The starting design was an antibody Fv directed at a MarR-type helix-turn-helix domain-containing protein from Rhodococcus.

Target sequence: MSPLFPVDGFRVLDSMLTNARRVSRELNTILAEIGLREDSWRTLLALEARPGMLMSDIAEALTVSNATVTRLVNDLVDEGSVYRKPGPDDGRSIVVHLSRQGRQRLARANALIEGRLDFTPIAPSFHTLSR

Starting design: VH: EVQLVESGGGLIQPGGSLRLSCVVSGFDISYNIMSWIRQAPGKGLEWVSVIMISGSTSYADSVKGRFTISRDSSQNTLYLQMNSLRAEDTAVYYCARLRLPKAAWGQGTLVTVSS VL: DIQMTQSPSPLSASVGDRVTITCQASQDIKKLLNWYQQKPGKAPKLLIHDASTLQAGVPSRFSGSGSGTDFTFTISSLQPEDIATYYCQQSLELLRTFGGGTKVEIK

The two are predicted to dock like this:
């Protein structure tokens, strides 16, 4: 067995999935105060890190279906947070960009999350609890 | 038990520099937004600076370019470097965690800027 | 910056009186408004977060309401231990600005 997979590796994996669901629920509660959902926020975050993403790149980054990305991007376009534009590859593809309003909305969301979410039990605790 | 203990305040002449420290126990400062807030004698509360979990920082206009917030996660300590001090910087300086619902404040350290 | 305008300042009232403090934001801050109490020589203490949610251990005579730009803090029956300065604070933006404060005194 690899030393990277501890004796209770399946319990660690289950804990990660459980914590991800808990964090997702907490994020949706927090973001509701400003009219966002987790998936919308994750889309804005991805676009901040990589300007000009294909719809399929967004789907891969979020690990969601293409249909889901289409709905998310449509909602974000409708509220003015993102916009579509022809890609740099002779315009055969369509890329999504974060608008100025979208950047402001992301910044507000991030500040709200950092002011509400307790990160202590989430990030490092899976591998240090035995100590 | 959460404790925030500020130190490093004192009397300084205009143009001088001071570094404030805030030693934190009971939580990890690297997983919390940390702030400095000040209160001039007989006046209200004024936000001074914030450091985000990401390490990004922001400052009130009145201190931009003169003050620098930083942290040392290994010592669980927040800092405020104050340069080019002015009389109007005279205040009690509080270290705070503003994360809701469990906001926590230190008792403050006094900085007096006077000739 | 989001400006917070607080009134009245100061305020004198008798024990048992209903005390009302208002806070106005320069722009829409949803319900992201907190109320702090500060007694002389002490650090501020959070009483209410998100306009109306009381902190654990805060007496029920304290309440808050409002959304958008107009917010109200109420002490339903003023007690001697409530002598303090009260501050509103917006938490919508990174710049966590405070109101000017309301000093509550017993007449």
């Amino acid at each position: 067995m690899s030393p990277l997979f501890p004796v209770d590796g399946f319990r660690v994996l289950d804990s990660m999935l459980t914590n991800a669901r808990r964090v997702s629920r907490e994020l949706n509660t927090i973001l509701a105060e400003i009219g966002l959902r987790e998936d919308s926020w994750r889309t804005l975050l991805a676009l901040e890190a990589r300007p000009g993403m294909l719809m399929s790149d967004i789907a891969e980054a979020l690990t969601v279906s293409n249909a889901t990305v289409t709905r998310l991007v449509n909602d974000l376009v409708d509220e003015g947070s993102v916009y579509r534009k022809p890609g740099p590859d002779d315009g055969r593809s369509i890329v999504v960009h974060l608008s100025r309003q979208g950047r402001q909305r992301l910044a507000r969301a991030n500040a709200l999350i950092e002011g509400r979410l307790d990160f202590t039990p989430i990030a490092p605790s899976f591998h240090t609890l035995s100590r | 038990e959460v404790q925030l203990v500020e130190s490093g305040g004192g009397l300084i002449q205009p143009g001088g520099s001071l570094r404030l420290s805030c030693v934190v126990s009971g939580f990890d400062i690297s997983y919390n937004i940390m702030s400095w807030i000040r209160q001039a004698p007989g006046k209200g509360l004024e936000w001074v600076s914030v450091i985000m979990i990401s390490g990004s920082t922001s400052y009130a206009d009145s201190v931009k370019g003169r003050f620098t917030i930083s942290r040392d996660s290994s010592q669980n300590t927040l800092y405020l470097q104050m340069n080019s001090l002015r009389a109007e910087d005279t205040a009690v300086y509080y270290c705070a965690r503003l994360r809701l619902p469990k906001a926590a404040w230190g008792q403050g350290t006094l900085v007096t800027v006077s000739s | 910056d989001i400006q917070m305008t607080q009134s009245p300042s100061p305020l004198s009232a008798s024990v048992g009186d209903r005390v009302t403090i208002t806070c106005q934001a320069s722009q829409d801050i949803k319900k992201l408004l907190n109320w702090y109490q500060q007694k002389p020589g002490k650090a501020p203490k959070l009483l209410i977060h998100d306009a109306s949610t009381l902190q654990a251990g805060v007496p029920s005579r304290f309440s808050g309401s409002g959304s958008g730009t107009d917010f109200t803090f109420t002490i339903s029956s003023l007690q001697p231990e409530d002598i303090a300065t009260y501050y509103c604070q917006q938490s919508l933006e990174l710049l966590r600005t405070f109101g000017g404060g309301t000093k509550v005194e017993i007449k």

All structures and binding effects described here were computed, not measured, and may be mistaken. Heavy- and light-chain residues are prefixed H: and L:, and unprefixed residues belong to the target. Numbering is sequential along each chain and follows no antibody convention.

The Fv sat over the helix running from Arg108 to Arg116 and the loop that follows. H:Ile33, H:Met52 and H:Ile53 surrounded Glu114, while H:Tyr31 and H:Ile53 rested on Phe119. In CDR-H3, H:Arg99 lay along Gly115, Arg116 and Asp118, and H:Leu100 made a main-chain hydrogen bond with Gly115. L:Leu32 contacted Glu33 and Leu112, and salt bridges joined L:Asp50 to Arg116 and L:Glu93 to Arg108. Each trial was built on and compared with the best design so far, called the reference.

## Trial 1

H:R99L/L:L32W was flagged as probably looser than the reference in the prediction. The variant had no reliable pose, so only the earlier contacts could be read. Leucine removed a positive charge beside Asp118, and tryptophan may have been too large for the place L:Leu32 held against Glu33 and Leu112. The starting design remained the reference.

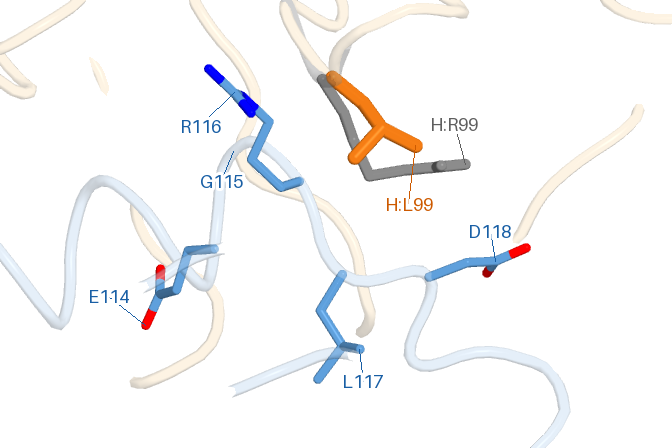
H:R99L is overlaid on the earlier pose near Gly115, Arg116 and Asp118, with the old side chain gray, the new one orange and target residues blue. Each close-up shows one of several predicted models, with close polar atoms joined by dashes; only those that persist from model to model count as bonds in the text.

## Trial 2

H:L98P/L:S91R was a predicted gain for binding. H:Pro98 only grazed Gly115, as the leucine had. L:Ser91 had lightly touched Leu112, whereas L:Arg91 brought a like charge near Arg116. L:Leu94 gained contact with Ala111, but L:Glu93 lost its salt bridge to Arg108. These contacts did not readily explain the gain, although proline might have stiffened CDR-H3. Both swaps were carried forward.

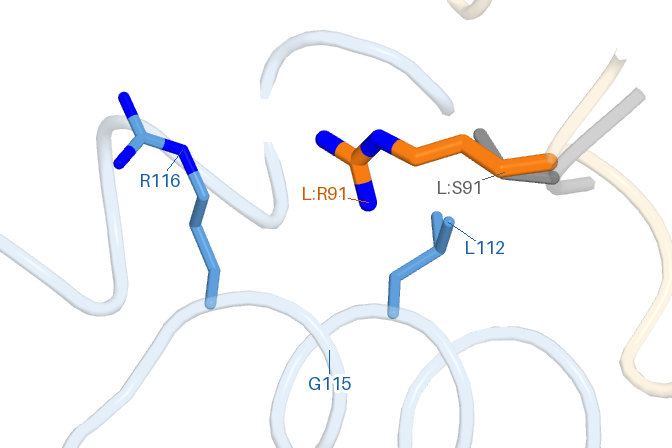
L:S91R is shown with Leu112, Gly115 and Arg116.

## Trial 3

For H:S54D/L:K30L/L:L92H/L:R96Y, the computed verdict was a large loss. No dependable pose emerged. H:Ser54 and L:Lys30 had been at the edges of Glu114 and Glu33, respectively, so adding an acid at one and removing a base at the other may have been electrostatically unfavorable. The variant also replaced L:Leu92, which had rested on Arg108, and L:Arg96, which had skimmed Gly115. The swaps could not be separated, and none was kept.

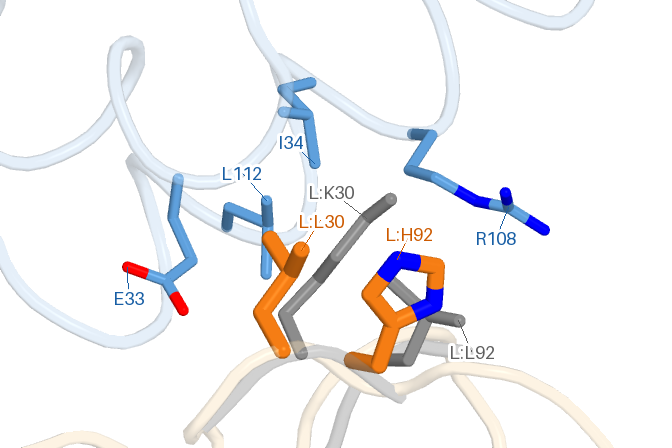
L:L92H and L:K30L are overlaid on the earlier pose beside Glu33, Ile34, Arg108 and Leu112.

## Trial 4

In short, H:P98Y/L:R91F was predicted to be far worse. It put aromatic rings at both positions changed in trial 2, and the complex could no longer be modelled with confidence. Phenylalanine removed the like charge near Arg116, but any benefit was outweighed. The rings may have crowded the approach to Gly115 and Arg116. The reference was unchanged.

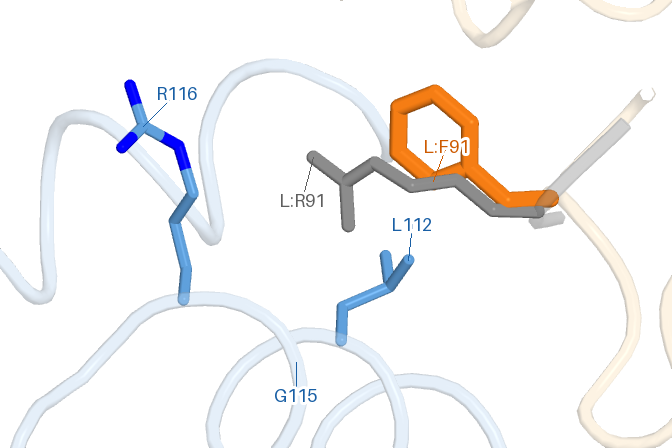
L:R91F is placed on the earlier pose next to Leu112, Gly115 and Arg116.

## Trial 5

H:Y31F/L:L92I was flagged as probably indistinguishable from the reference in modelled binding. H:Phe31 kept the tyrosine's contact with Phe119 but not with Ala123, and L:Ile92 lay against Arg108 as the leucine had. Elsewhere, L:Arg91 settled against Arg116 and L:Glu93 recovered its salt bridge. The ring at H:31 thus seemed more important than its hydroxyl. Neither swap was adopted.

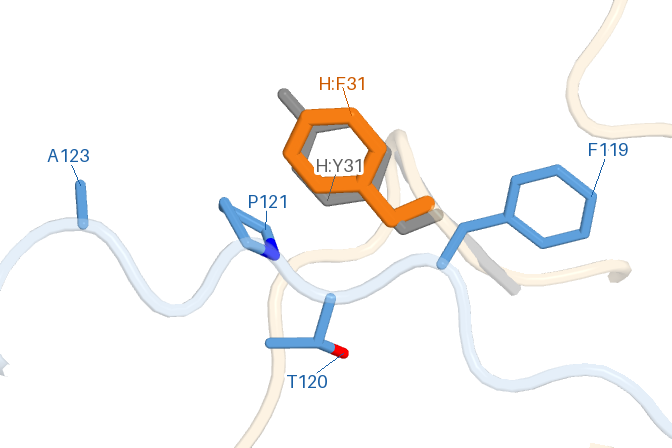
H:Y31F is shown with Phe119, Thr120, Pro121 and Ala123.

## Trial 6

H:S54Q/H:P101K was a large predicted loss for binding. The variant could not be placed reliably, although H:Ser54 and H:Pro101 had made only glancing contact with Glu114 and Arg116, respectively. Lysine would bring positive charge toward Arg116, and losing proline may have loosened the turn that presented H:Leu100 to Gly115. A contribution from the longer glutamine could not be excluded. Both swaps were dropped.

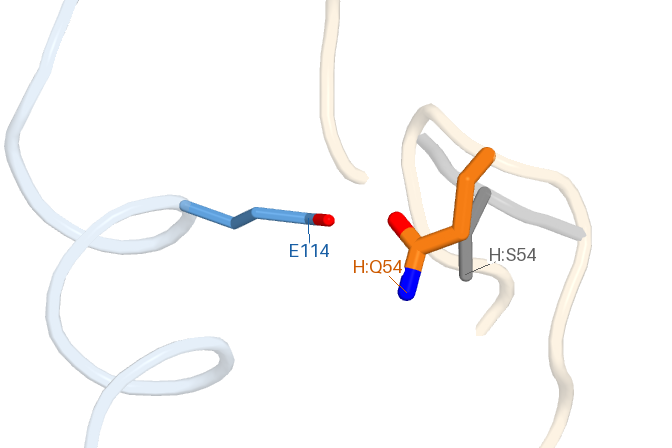
H:S54Q is overlaid on the earlier pose beside Glu114.

## Trial 7

For H:L100I/H:A103V, the computed verdict was a gain. H:Ile100 preserved both the main-chain hydrogen bond with Gly115 and the contact with Arg116. Neither alanine nor valine at H:103 touched the target consistently. The close approach of the L:Arg91 and Arg116 charges disappeared, which may have helped, and the β-branched side chains could have steadied CDR-H3. The pair entered the reference together.

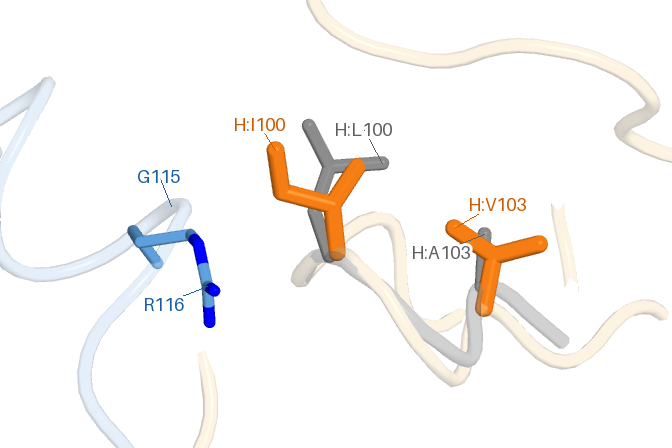
H:L100I and H:A103V are shown with Gly115 and Arg116.

## Trial 8

Put briefly, H:I33V/H:P101S was predicted to be far worse. No trustworthy pose was obtained. Valine shortened a side chain that had leaned on Glu114, and serine removed the proline's backbone constraint near Arg116. As in trial 6, a loss accompanied replacement of H:Pro101, but a second swap confounded it. The reference stood.

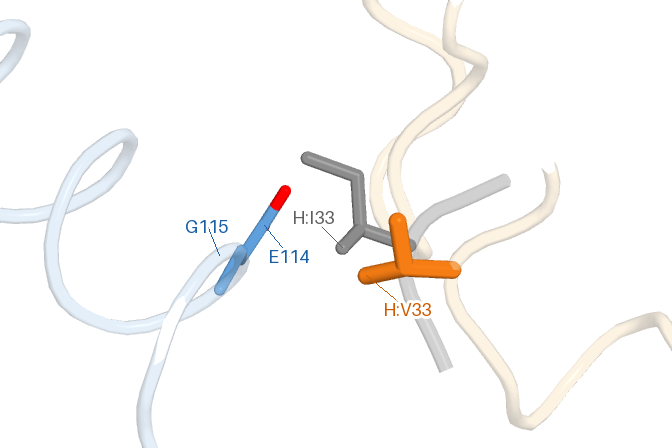
H:I33V is shown with Glu114 and Gly115.

## Trial 9

H:I100L/L:L94R was flagged as probably much looser than the reference, and its predicted pose was unreliable. Leucine at H:100 had supported the Gly115 hydrogen bond in earlier designs, which made L:Arg94 the likelier, though unproven, cause. It put a long, charged side chain where L:Leu94 had covered the small, nonpolar Ala111. Neither swap was retained.

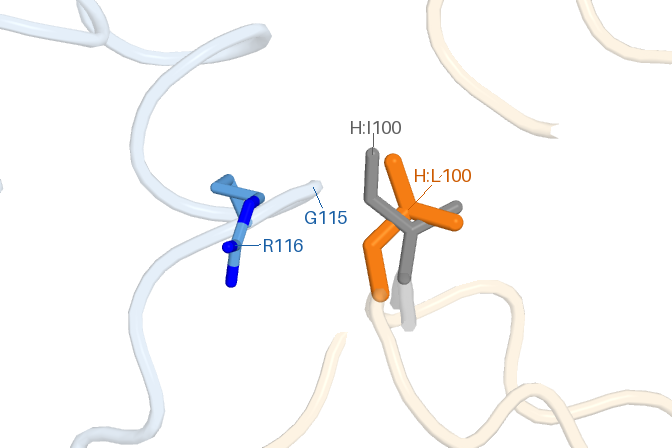
H:I100L is placed on the earlier pose next to Gly115 and Arg116.

## Trial 10

L:L92W/L:E93D was a predicted loss for binding. L:Trp92 kept the leucine's contact with Arg108, added a backbone hydrogen bond to it and reached Ile34. L:Asp93, like the glutamate, only brushed Arg108. However, H:Met52 lost contact with Asn110 and L:Leu94 with Ala111, suggesting that the local additions came at the expense of the fit along the helix. The variant was set aside.

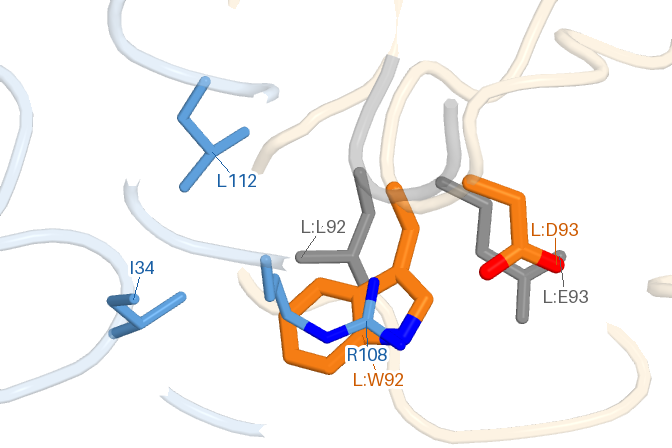
L:L92W and L:E93D are shown with Ile34, Arg108 and Leu112.

## Trial 11

For H:I33M/L:Q27E/L:K30H/L:R96W, the computed verdict was a gain. L:Gln27 had made no stable contact, whereas L:Glu27 formed a salt bridge with Arg108. L:His30 kept the lysine's contact with Glu33, hydrogen-bonded to its backbone and extended to Ile34. L:Glu93 also lay against Arg108 and gained a hydrogen bond to Gln104.

H:Met33 rested on Glu114 as the isoleucine had, and L:Trp96 lightly touched Ala111 as well as Gly115, which the arginine had skimmed. The new polar contacts offered a plausible explanation, though no swap was tested alone. All four were carried forward.

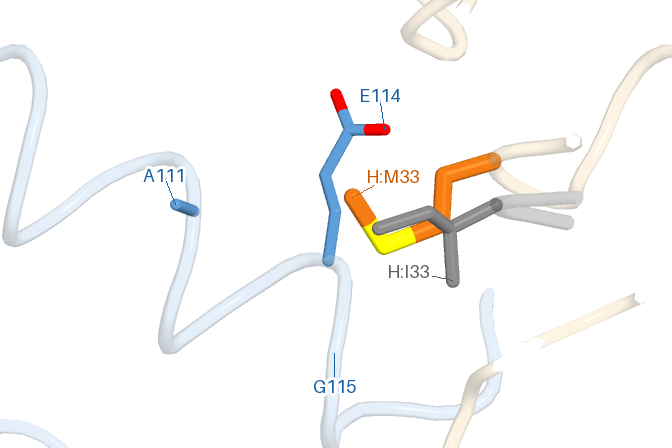
H:I33M is shown with Ala111, Glu114 and Gly115.

## Trial 12

In sum, H:M33H/H:P101Q was predicted to be far worse. Its placement on the target was uncertain. Histidine substituted a rigid, polar ring for the flexible methionine against Glu114, while glutamine removed the proline near Arg116. The result fitted a structural role for H:Pro101 without proving one, and the reference was kept.

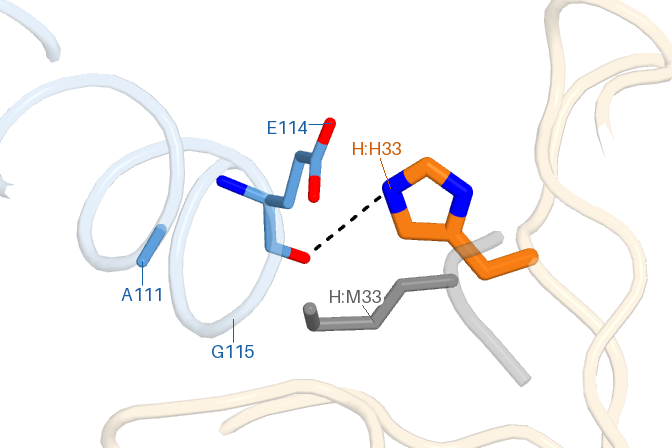
H:M33H is shown with Ala111, Glu114 and Gly115.

## Trial 13

L:H30S/L:R91S was flagged as probably looser than the reference in the prediction. L:Ser30 kept the hydrogen bond to the Glu33 backbone and also bonded to its side chain, but lost the histidine's packing against Glu33 and Ile34. L:Lys31 lost its backbone hydrogen bond to Glu33. L:Ser91 still grazed Leu112 and Arg116, but no longer Gly115.

L:Asp50 regained its salt bridge with Arg116, and H:Met33 and H:Met52 reached Ala111, yet these additions apparently did not compensate for the smaller side chains. Both swaps were discarded.

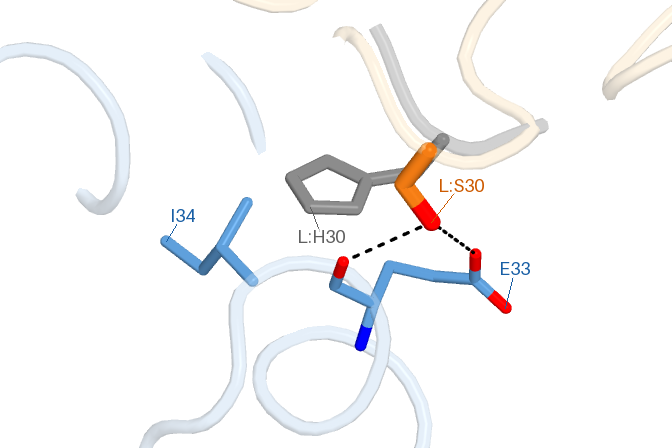
L:H30S is shown with Glu33 and Ile34.

## Trial 14

H:S54T/H:R99K/L:L94Y/L:W96Y was a large predicted loss for binding. H:Lys99 still lay along Gly115 and Arg116, but exchanged the arginine's salt bridge and packing with Asp118 for a hydrogen bond to the Leu117 backbone. Positive charge alone may therefore have been insufficient there.

H:Thr54 remained peripheral to Glu114, L:Tyr94 kept the Ala111 contact, and L:Tyr96 hydrogen-bonded to the backbone of Ala111, which the tryptophan had only brushed. H:Met52 lost Asn110, and L:Glu93 lost its hydrogen bond to Gln104. Any of these changes could have contributed, and the reference stood.

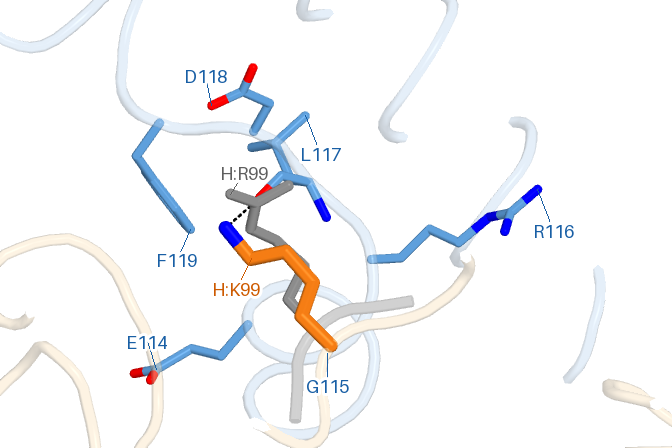
H:R99K is shown with the target segment from Glu114 to Phe119.

## Trial 15

For H:M33H/H:P101T/L:E27D/L:K31T, the computed verdict was a large loss. No credible pose was found. As in trial 12, histidine replaced the methionine on Glu114 and the proline near Arg116 was removed. In addition, aspartate may have been too short to maintain the L:Glu27 salt bridge with Arg108, and threonine may have disturbed the L:Lys31 backbone bond to Glu33. No swap was kept.

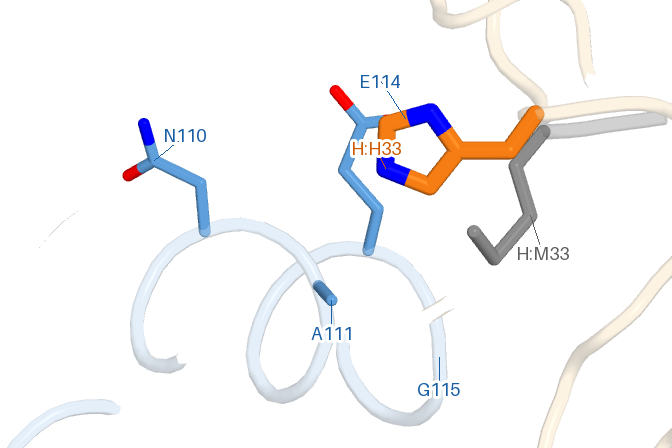
H:M33H is overlaid on the earlier pose beside Asn110, Ala111, Glu114 and Gly115.

## Final design

The best design was that of trial 11, carrying H:I33M/H:L98P/H:L100I/H:A103V and L:Q27E/L:K30H/L:S91R/L:R96W. It was predicted to bind far better than the starting design, with moderate confidence in the modelled interface.

Final sequence: VH: EVQLVESGGGLIQPGGSLRLSCVVSGFDISYNMMSWIRQAPGKGLEWVSVIMISGSTSYADSVKGRFTISRDSSQNTLYLQMNSLRAEDTAVYYCARPRIPKVAWGQGTLVTVSS VL: DIQMTQSPSPLSASVGDRVTITCQASEDIHKLLNWYQQKPGKAPKLLIHDASTLQAGVPSRFSGSGSGTDFTFTISSLQPEDIATYYCQQRLELLWTFGGGTKVEIK

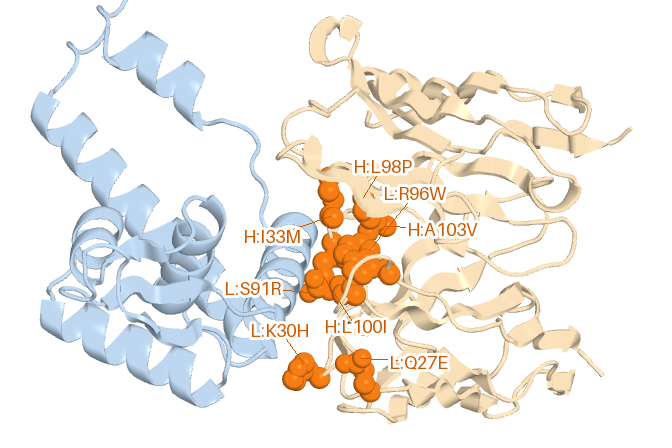
The whole final complex is shown with the target pale blue, the binder pale orange and the side chains that differ from the start as orange spheres.

The predictions favored a heavy chain fitted closely to the end of the target helix. This meant an aromatic ring at H:31 on Phe119, nonpolar side chains at H:33, H:52 and H:53 around Glu114, and arginine at H:99 paired with Asp118. Main-chain hydrogen bonds from H:Ile53 to Glu114 and H:Ile100 to Gly115 completed the fit, with prolines at H:98 and H:101 possibly holding CDR-H3 in shape.

On the light chain, they favored glutamates at L:27 and L:93 around Arg108, histidine at L:30 against Glu33 and Ile34, and medium-sized aliphatic residues at L:32, L:92 and L:94 over Leu112, Arg108 and Ala111, respectively.

They disfavored variants that replaced H:Pro101, H:Arg99 or H:Ser54, enlarged the light-chain leucines, or put aromatic rings at H:98 and L:91. Because swaps always came in groups, these preferences were inferred and not established for any single position.